The starting design is a 121-residue nanobody, modelled with its CDR2, its CDR3 and part of its framework against the hydrogenase transcriptional regulatory protein hupR1 from Planctomycetia. The target sequence may represent just one domain.

Target: MTSRILFVDDEGIVLKSLNRALSTTYDITTAYSAEEALGLLADQKFAVIVTDMRMPGGDGMWLIRKASEICSHCQFIVLTGNCDDATRENAMATGKVFAFLNKPCPIELLEEQIEKAIAARMEAYQV

Starting nanobody: QVQLQESGGGLVQAGGSLRLSCAASGRTDSIEVMGWFRQAPGTEREFVAAIFVSSGSTYYADSVKGRFTISIDKAKNTVYLQMNSLKPEDTAVYYCAARDALGTGGGYDYWGQGTQVTVSS

Co-folded model of the target and the binder:
Amino acid sequence: MTSRILFVDDEGIVLKSLNRALSTTYDITTAYSAEEALGLLADQKFAVIVTDMRMPGGDGMWLIRKASEICSHCQFIVLTGNCDDATRENAMATGKVFAFLNKPCPIELLEEQIEKAIAARMEAYQV
Amino acid sequence: QVQLQESGGGLVQAGGSLRLSCAASGRTDSIEVMGWFRQAPGTEREFVAAIFVSSGSTYYADSVKGRFTISIDKAKNTVYLQMNSLKPEDTAVYYCAARDALGTGGGYDYWGQGTQVTVSS
Repeated sequence: MTSRILFVDDEGIVLKSLNRALSTTYDITTAYSAEEALGLLADQKFAVIVTDMRMPGGDGMWLIRKASEICSHCQFIVLTGNCDDATRENAMATGKVFAFLNKPCPIELLEEQIEKAIAARMEAYQV
Repeated sequence: QVQLQESGGGLVQAGGSLRLSCAASGRTDSIEVMGWFRQAPGTEREFVAAIFVSSGSTYYADSVKGRFTISIDKAKNTVYLQMNSLKPEDTAVYYCAARDALGTGGGYDYWGQGTQVTVSS
């Protein structure tokens, strides 16, 4: 079984790069905005959602808050560029972010965090 | 490795105040965040407030901003939640939680047993 991963980023180049690097391992879906991502979540299930923080319209924190209402067991990874400490701390304070990663991120580190997030989700369901 | 013990819960009239305490013991050197969550019957546990140990930065849920204040006494490894202008909607079991900087997963690694806060109208 191949885990389904949703990548959310307003930069198409980032999405194309991630898809090229990881699509042989995962079933990858991409979204260009938080609003598009929420639309996909209404009808589809994902093991892990990897989102940028800064996006036009709704940002990554907005997405995480809204998506958590729909999917209580979804695992969220933030993958973002320059982000001030206040924004990072606010995201981490809620306990809903599995990992907070900075761009550029080695693909091996991102894959490692995705695997850990999948494992954490699977352990939550085994009871 | 880390134990969290809440205290200070109880019954209070609407508009009143209450101060919760959470003492951390054990291997506390790597704790980076301490926070408060609450859960009313039939609801999911919700975030209330957090304080980052190193920076002192504080974060609050919208529902408690301006009424609740989180603070820390690093010497005692104790975090406090000062709750003012209490409303019946604040009635819940309040849990202390801590995130270890060396933890391997997301979220908070340690949780207390909870302390009941009941706000009567």

Numbering runs sequentially along each chain, not by an antibody scheme. All structures and outcomes here are computed predictions, not measurements.

The nanobody sits across a target helix and the loop after it. Framework F47 rests on the target's A93 and T94. In CDR2, A50 touches A93, F52 touches E89 and A93, and S55 and S57 hydrogen-bond to E89. The binder's Y59 lies along E89, N90 and A93, hydrogen-bonding to E89 and the backbone of A86. In CDR3, G106 makes a backbone-to-backbone hydrogen bond with the target's F98, while Y108 covers A93 and G95 and bonds to the A93 backbone.

## V33I

Predicted binding with V33I improves. The binder's V33, in CDR1, has no steady target contact, whereas isoleucine, one carbon larger, reaches the target's M92. That hydrophobic pairing plausibly outweighs the loss of F52's contact with A93 and S55's bond to E89. The swap is carried forward.

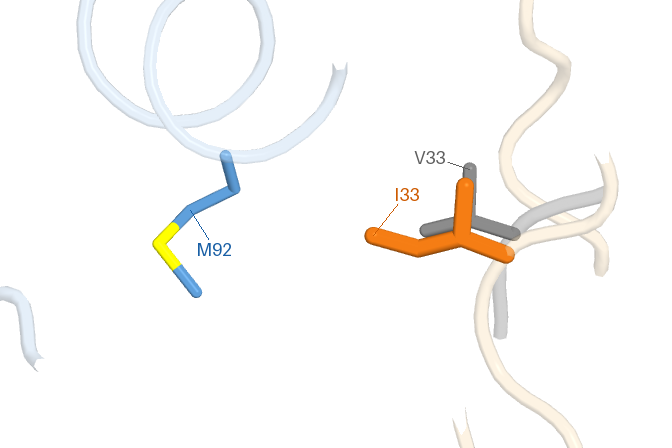
V33I beside the target's M92, with the old side chain gray, the new one orange and target residues blue. Each close-up shows one of several predicted models, with close polar atoms joined by dashes; some don't hold up in repeat predictions, and the text doesn't count them.

## Y59G and R99P

Predicted affinity after Y59G and R99P is sharply reduced, and the mutant cannot be placed reliably on the target. Glycine removes the binder's ring from E89, N90 and A93, along with its bond to E89. In CDR3, R99 only grazes the target's M92, V97 and F98, but proline could distort the loop. Either swap may be responsible, and neither is kept.

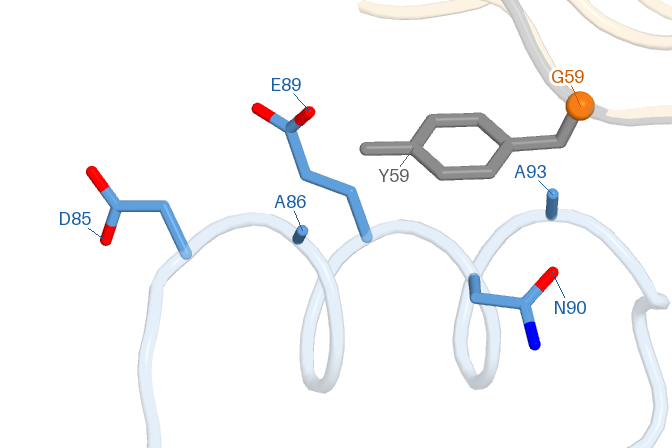
Y59G laid onto the earlier design's pose, with target D85, A86, E89, N90 and A93.

## F52Y and T104V

For this binder, F52Y with T104V is predicted to help binding. Tyrosine keeps the ring against the target's E89 and adds a hydrogen bond to its backbone. In CDR3, T104 skims the target's F98, and valine makes no steady contact. The binder's A50 also leaves A93. The new bond is an attractive explanation, but the swaps are not tested separately. Both join the best design so far.

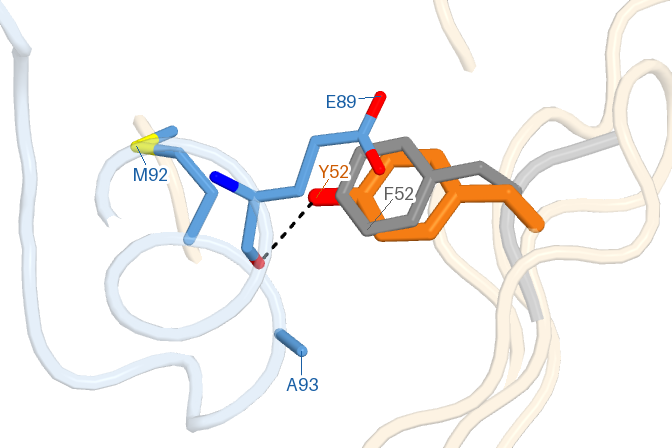
F52Y with target E89, M92 and A93.

## Y59Q and G105V

The mutant carrying Y59Q and G105V is predicted to bind far worse than the best design so far, and has no dependable placement. Glutamine can hydrogen-bond, but lacks the flat ring that Y59 now lays over the target's A86, E89, N90 and A93. Valine adds a branched side chain to CDR3 where G105 lightly brushes the target's F98. The two effects cannot be separated, and both swaps are dropped.

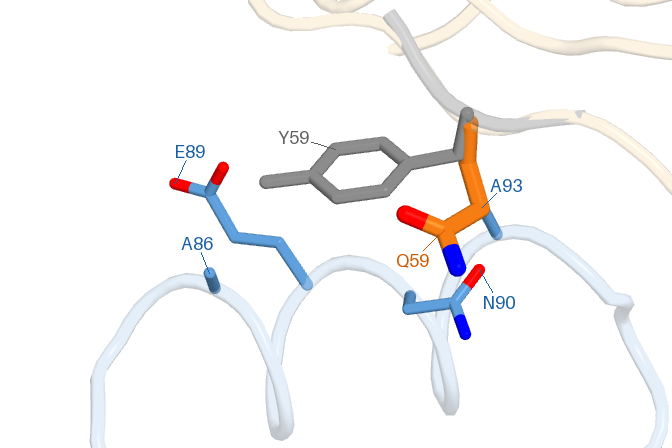
Y59Q laid onto the earlier design's pose, with target A86, E89, N90 and A93.

## Y59H and Y108D

When you put Y59H and Y108D into the binder, predicted affinity falls steeply, and no trustworthy complex emerges. Two interface tyrosines change at once. Histidine may be too short to reproduce Y59's bond to the target's E89, and aspartate puts a charge where Y108 covers the small, nonpolar A93 and G95. Either could be costly, and the pair is discarded.

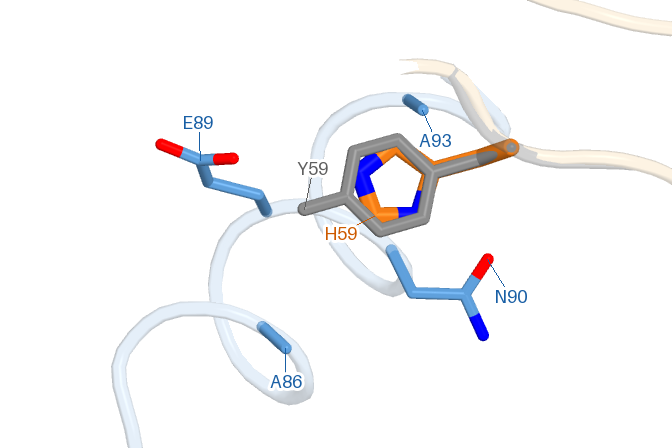
Y59H laid onto the earlier design's pose, with target A86, E89, N90 and A93.

## G105Y

For G105Y, the computed verdict is a large loss. The binder's G105 has only a marginal contact with the target's F98, yet with tyrosine the binding position becomes uncertain. The old contact does little to explain this. CDR3 may need glycine's backbone freedom here, or lack room for a ring, so glycine stays.

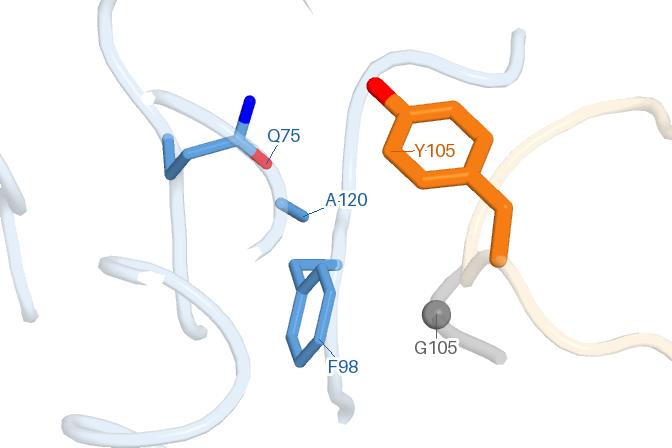
G105Y laid onto the earlier design's pose, with target Q75, F98 and A120.

## Y52H

Predicted binding with Y52H worsens greatly, leaving no convincing arrangement of the two proteins. The binder's Y52 leans on the target's E89 and bonds to its backbone. Histidine is also aromatic, but smaller and more polar. Since the earlier phenylalanine supports a complex without a hydroxyl, the trouble probably goes beyond the hydrogen bond to the ring itself. Tyrosine remains.

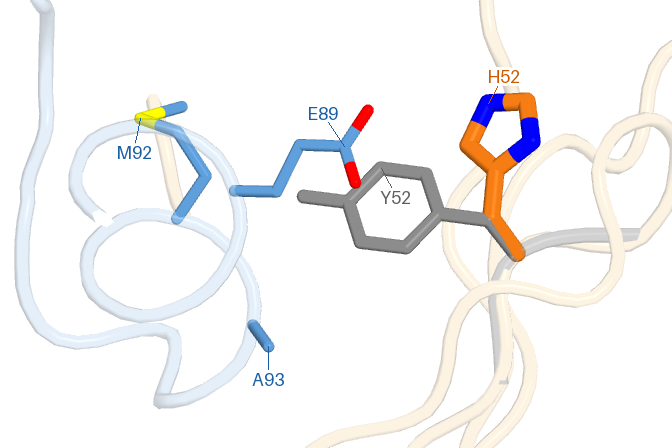
Y52H laid onto the earlier design's pose, with target E89, M92 and A93.

## G107Y

Predicted affinity after G107Y is improved. The binder's G107 only just meets the target's G95. Tyrosine extends to Q75, on a target strand, touching it and hydrogen-bonding to it, and also lies against F98. The binder's R99 gains a bond to the backbone of M92. A ring with a polar tip seems well suited to this mixed aromatic and polar surface, and the mutant becomes the best design so far.

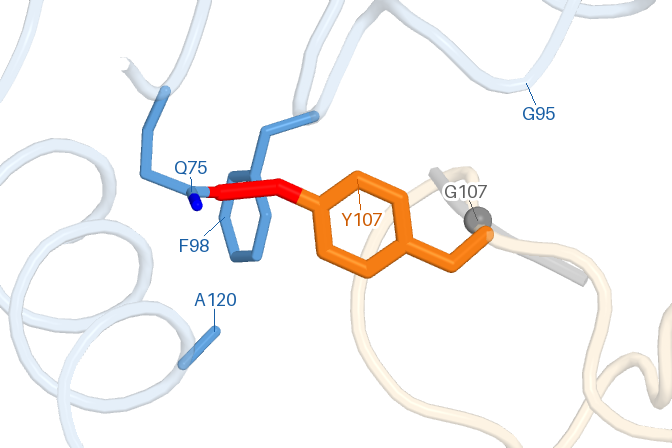
G107Y with target Q75, G95, F98 and A120.

## Y59L

For this binder, Y59L is predicted to hinder binding severely, and the mutant finds no reliable seat. Leucine is hydrophobic, but it cannot hydrogen-bond to the target's E89 and offers no flat face for A86, N90 and A93. With no second swap involved, this mutant shows that replacing Y59 can be enough to undo the modelled complex. It is set aside.

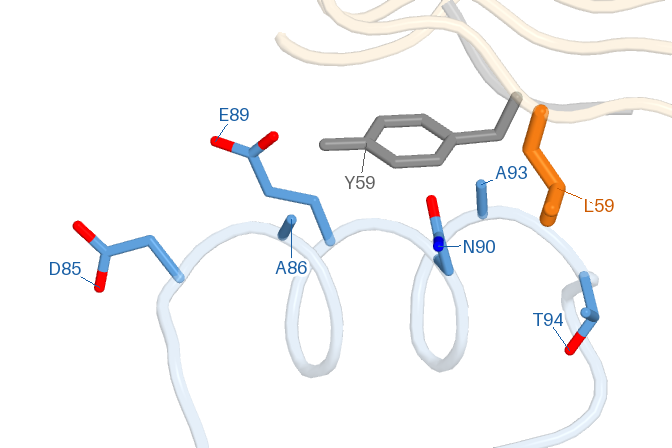
Y59L with target D85, A86, E89, N90, A93 and T94.

## Y52H alongside Y107

The Y52H mutant, now built on the design containing Y107, is predicted to be a much worse binder than the best design so far. Again its placement is unresolved. The added CDR3 contacts apparently cannot make up for disturbing Y52's ring contact and backbone bond with the target's E89, so the swap is not kept.

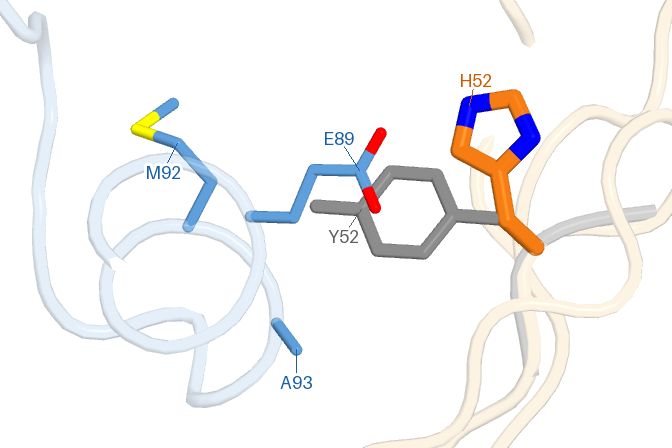
Y52H laid onto the earlier design's pose, with target E89, M92 and A93.

## G105W

When you put G105W into the binder, predicted affinity drops heavily. Glycine's faint contact with the target's F98 gives way to a complex that cannot be modelled with confidence. As with tyrosine here, crowding or lost backbone freedom is a reasonable guess. An aromatic neighbour on the target does not guarantee room for another ring, and G105 is retained.

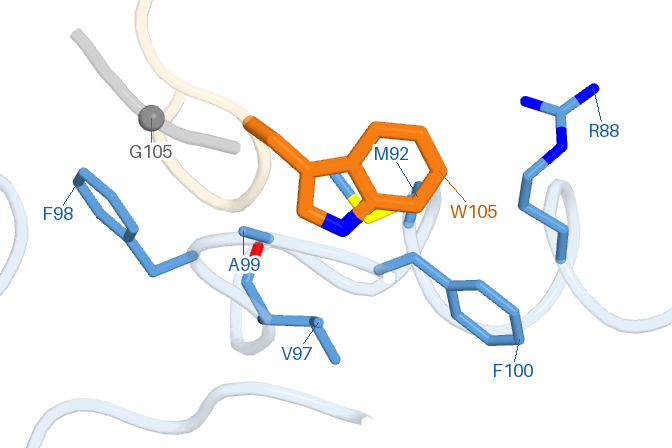
G105W laid onto the earlier design's pose, with target R88, M92, V97, F98, A99 and F100.

## Y52A

Y52A comes out as a large predicted loss. The mutant still sits on the target, but alanine makes no steady contact, giving up both the ring contact and the backbone bond with E89. The binder's I33 picks up the target's A93, while Y59 loses A86. A methyl group seems too small to do the ring's work, and the swap is dropped.

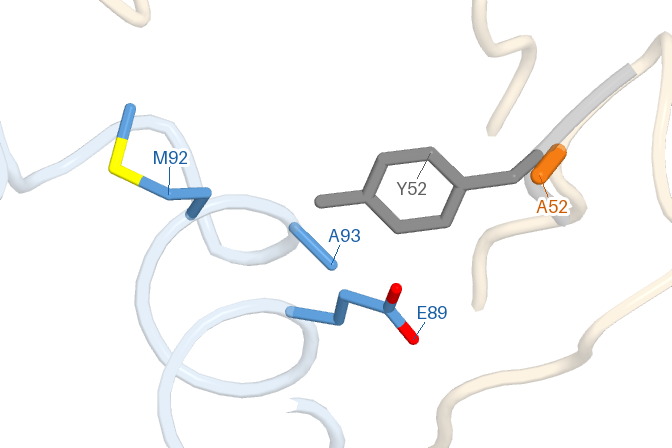
Y52A with target E89, M92 and A93.

## G106A and Y107M

Predicted binding with G106A and Y107M worsens markedly. The binder's A106 keeps the backbone bond to the target's F98 and adds contacts with M92 and F98. M107, however, loses tyrosine's bond to Q75 and its contact with F98, and merely grazes Q75. The binder's R99 also loses its bond to M92. These losses suggest that methionine is the problem, though strain from alanine is not excluded. Neither is kept.

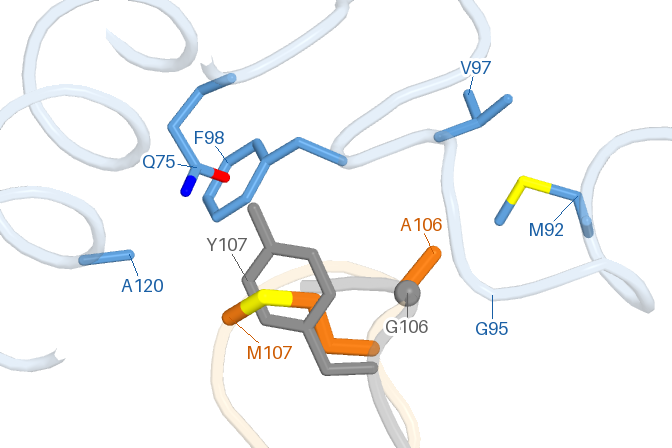
G106A and Y107M with target Q75, M92, G95, V97, F98 and A120.

## G106F

Predicted affinity after G106F is greatly reduced, and the mutant has no well-defined position. The binder's G106 bonds to the target's F98 through its backbone, which requires the two chains to come close. Alanine preserves that bond, but a phenyl ring may be too bulky to allow the same approach. Glycine stays.

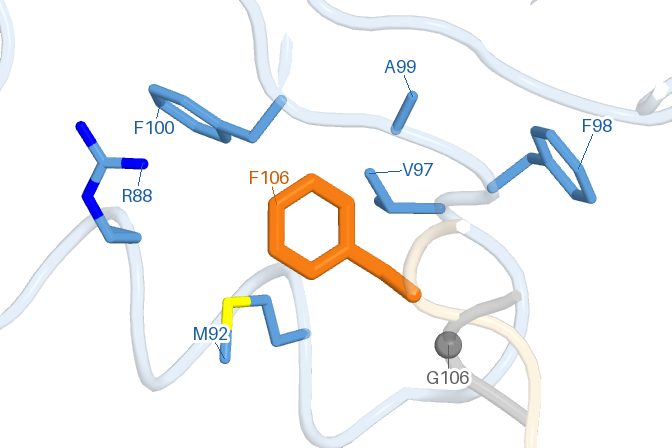
G106F with target R88, M92, V97, F98, A99 and F100.

## Y59I

For this binder, Y59I is predicted to hinder binding strongly. Isoleucine still touches the target's E89, N90 and A93, but the contact with A86 and the hydrogen bond to E89 are gone. Together with leucine, this suggests that hydrophobic bulk cannot replace tyrosine's reach and hydroxyl. The best design so far is unchanged.

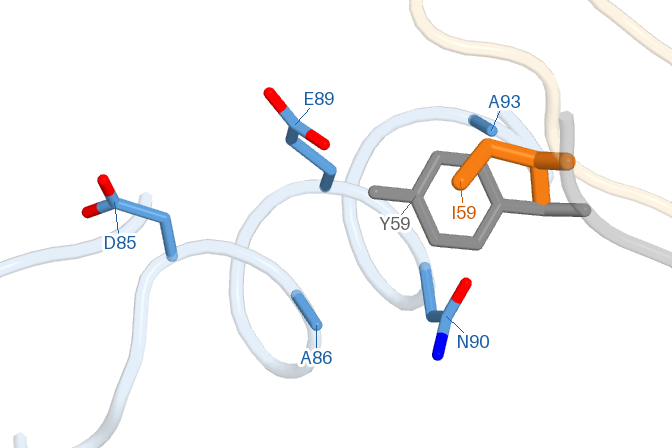
Y59I with target D85, A86, E89, N90 and A93.

## Y52E

The Y52E mutant is predicted to bind far more weakly than the best design so far, and yields no credible complex. Glutamate removes the ring that rests on the target's E89 and brings a negative charge next to that acidic residue. Repulsion may add to the damage, although the alanine and histidine mutants suggest that losing the ring is enough. The swap is discarded.

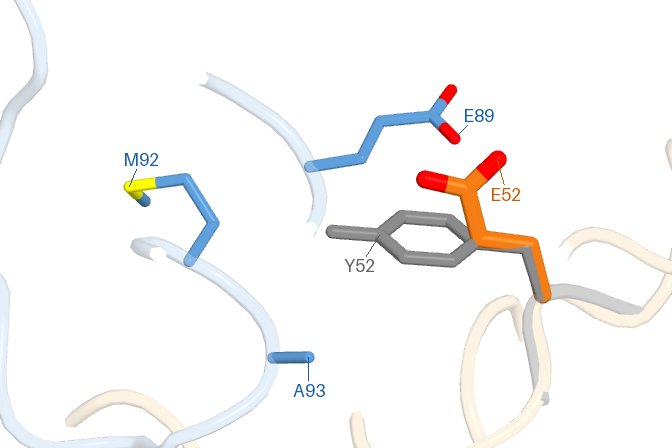
Y52E laid onto the earlier design's pose, with target E89, M92 and A93.

## G106Q and Y107D

When you put G106Q and Y107D into the binder, predicted affinity falls sharply, with no secure placement. Glutamine adds bulk where G106 bonds to the target's F98 backbone. Aspartate replaces the ring spanning Q75 and F98 with a short, charged group. Both are plausible causes, and neither swap is carried forward.

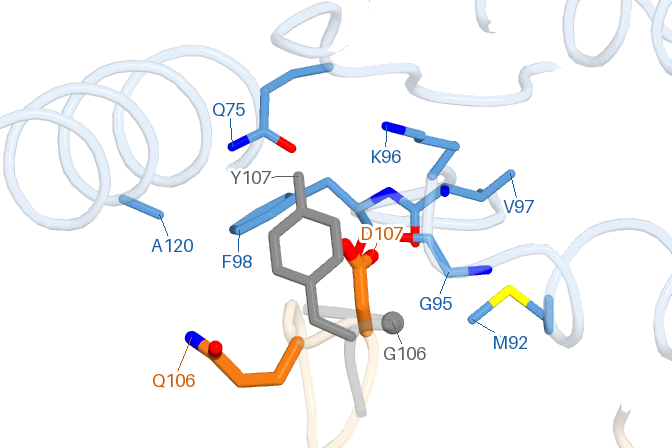
Y107D and G106Q with target Q75, M92, G95, K96, V97, F98 and A120.

## What the target wants

The best design overall carries V33I, F52Y, T104V and G107Y. It is predicted to bind far better than the starting nanobody, with moderate confidence in the interface.

Final nanobody: QVQLQESGGGLVQAGGSLRLSCAASGRTDSIEIMGWFRQAPGTEREFVAAIYVSSGSTYYADSVKGRFTISIDKAKNTVYLQMNSLKPEDTAVYYCAARDALGVGGYYDYWGQGTQVTVSS

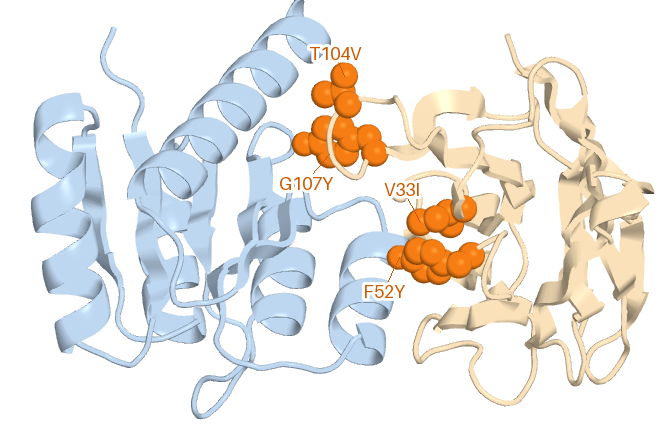
The whole final complex, with the target pale blue, the binder pale orange and side chains that differ from the start as orange spheres.

On the target helix, the predictions favor flat rings with hydrogen-bonding tips. The binder's Y52 bonds to the backbone of E89, while Y59 covers A86, E89, N90 and A93 and bonds to E89. Framework F37 and F47 add contacts with the target's T94, and F47 with A93, though neither is varied.

In CDR3, the predictions favor tyrosine at 107, bridging the target's Q75 and F98, and glycine at 105 and 106, with G106 bonded to the F98 backbone. Y108 covers A93 and G95 and R99 bonds to the M92 backbone, but each is changed only alongside another swap. V104 touches the target's F98 in the final model, with no isolated evidence of benefit. Isoleucine is favored over valine at the binder's position 33, although its M92 contact is no longer steady in the final complex.

The predictions argue against histidine, alanine or glutamate at 52, aliphatic replacements at 59, and large rings at 105 or 106. They favor tyrosines that both cover the target and hydrogen-bond to it, with the neighbouring CDR3 glycines left in place.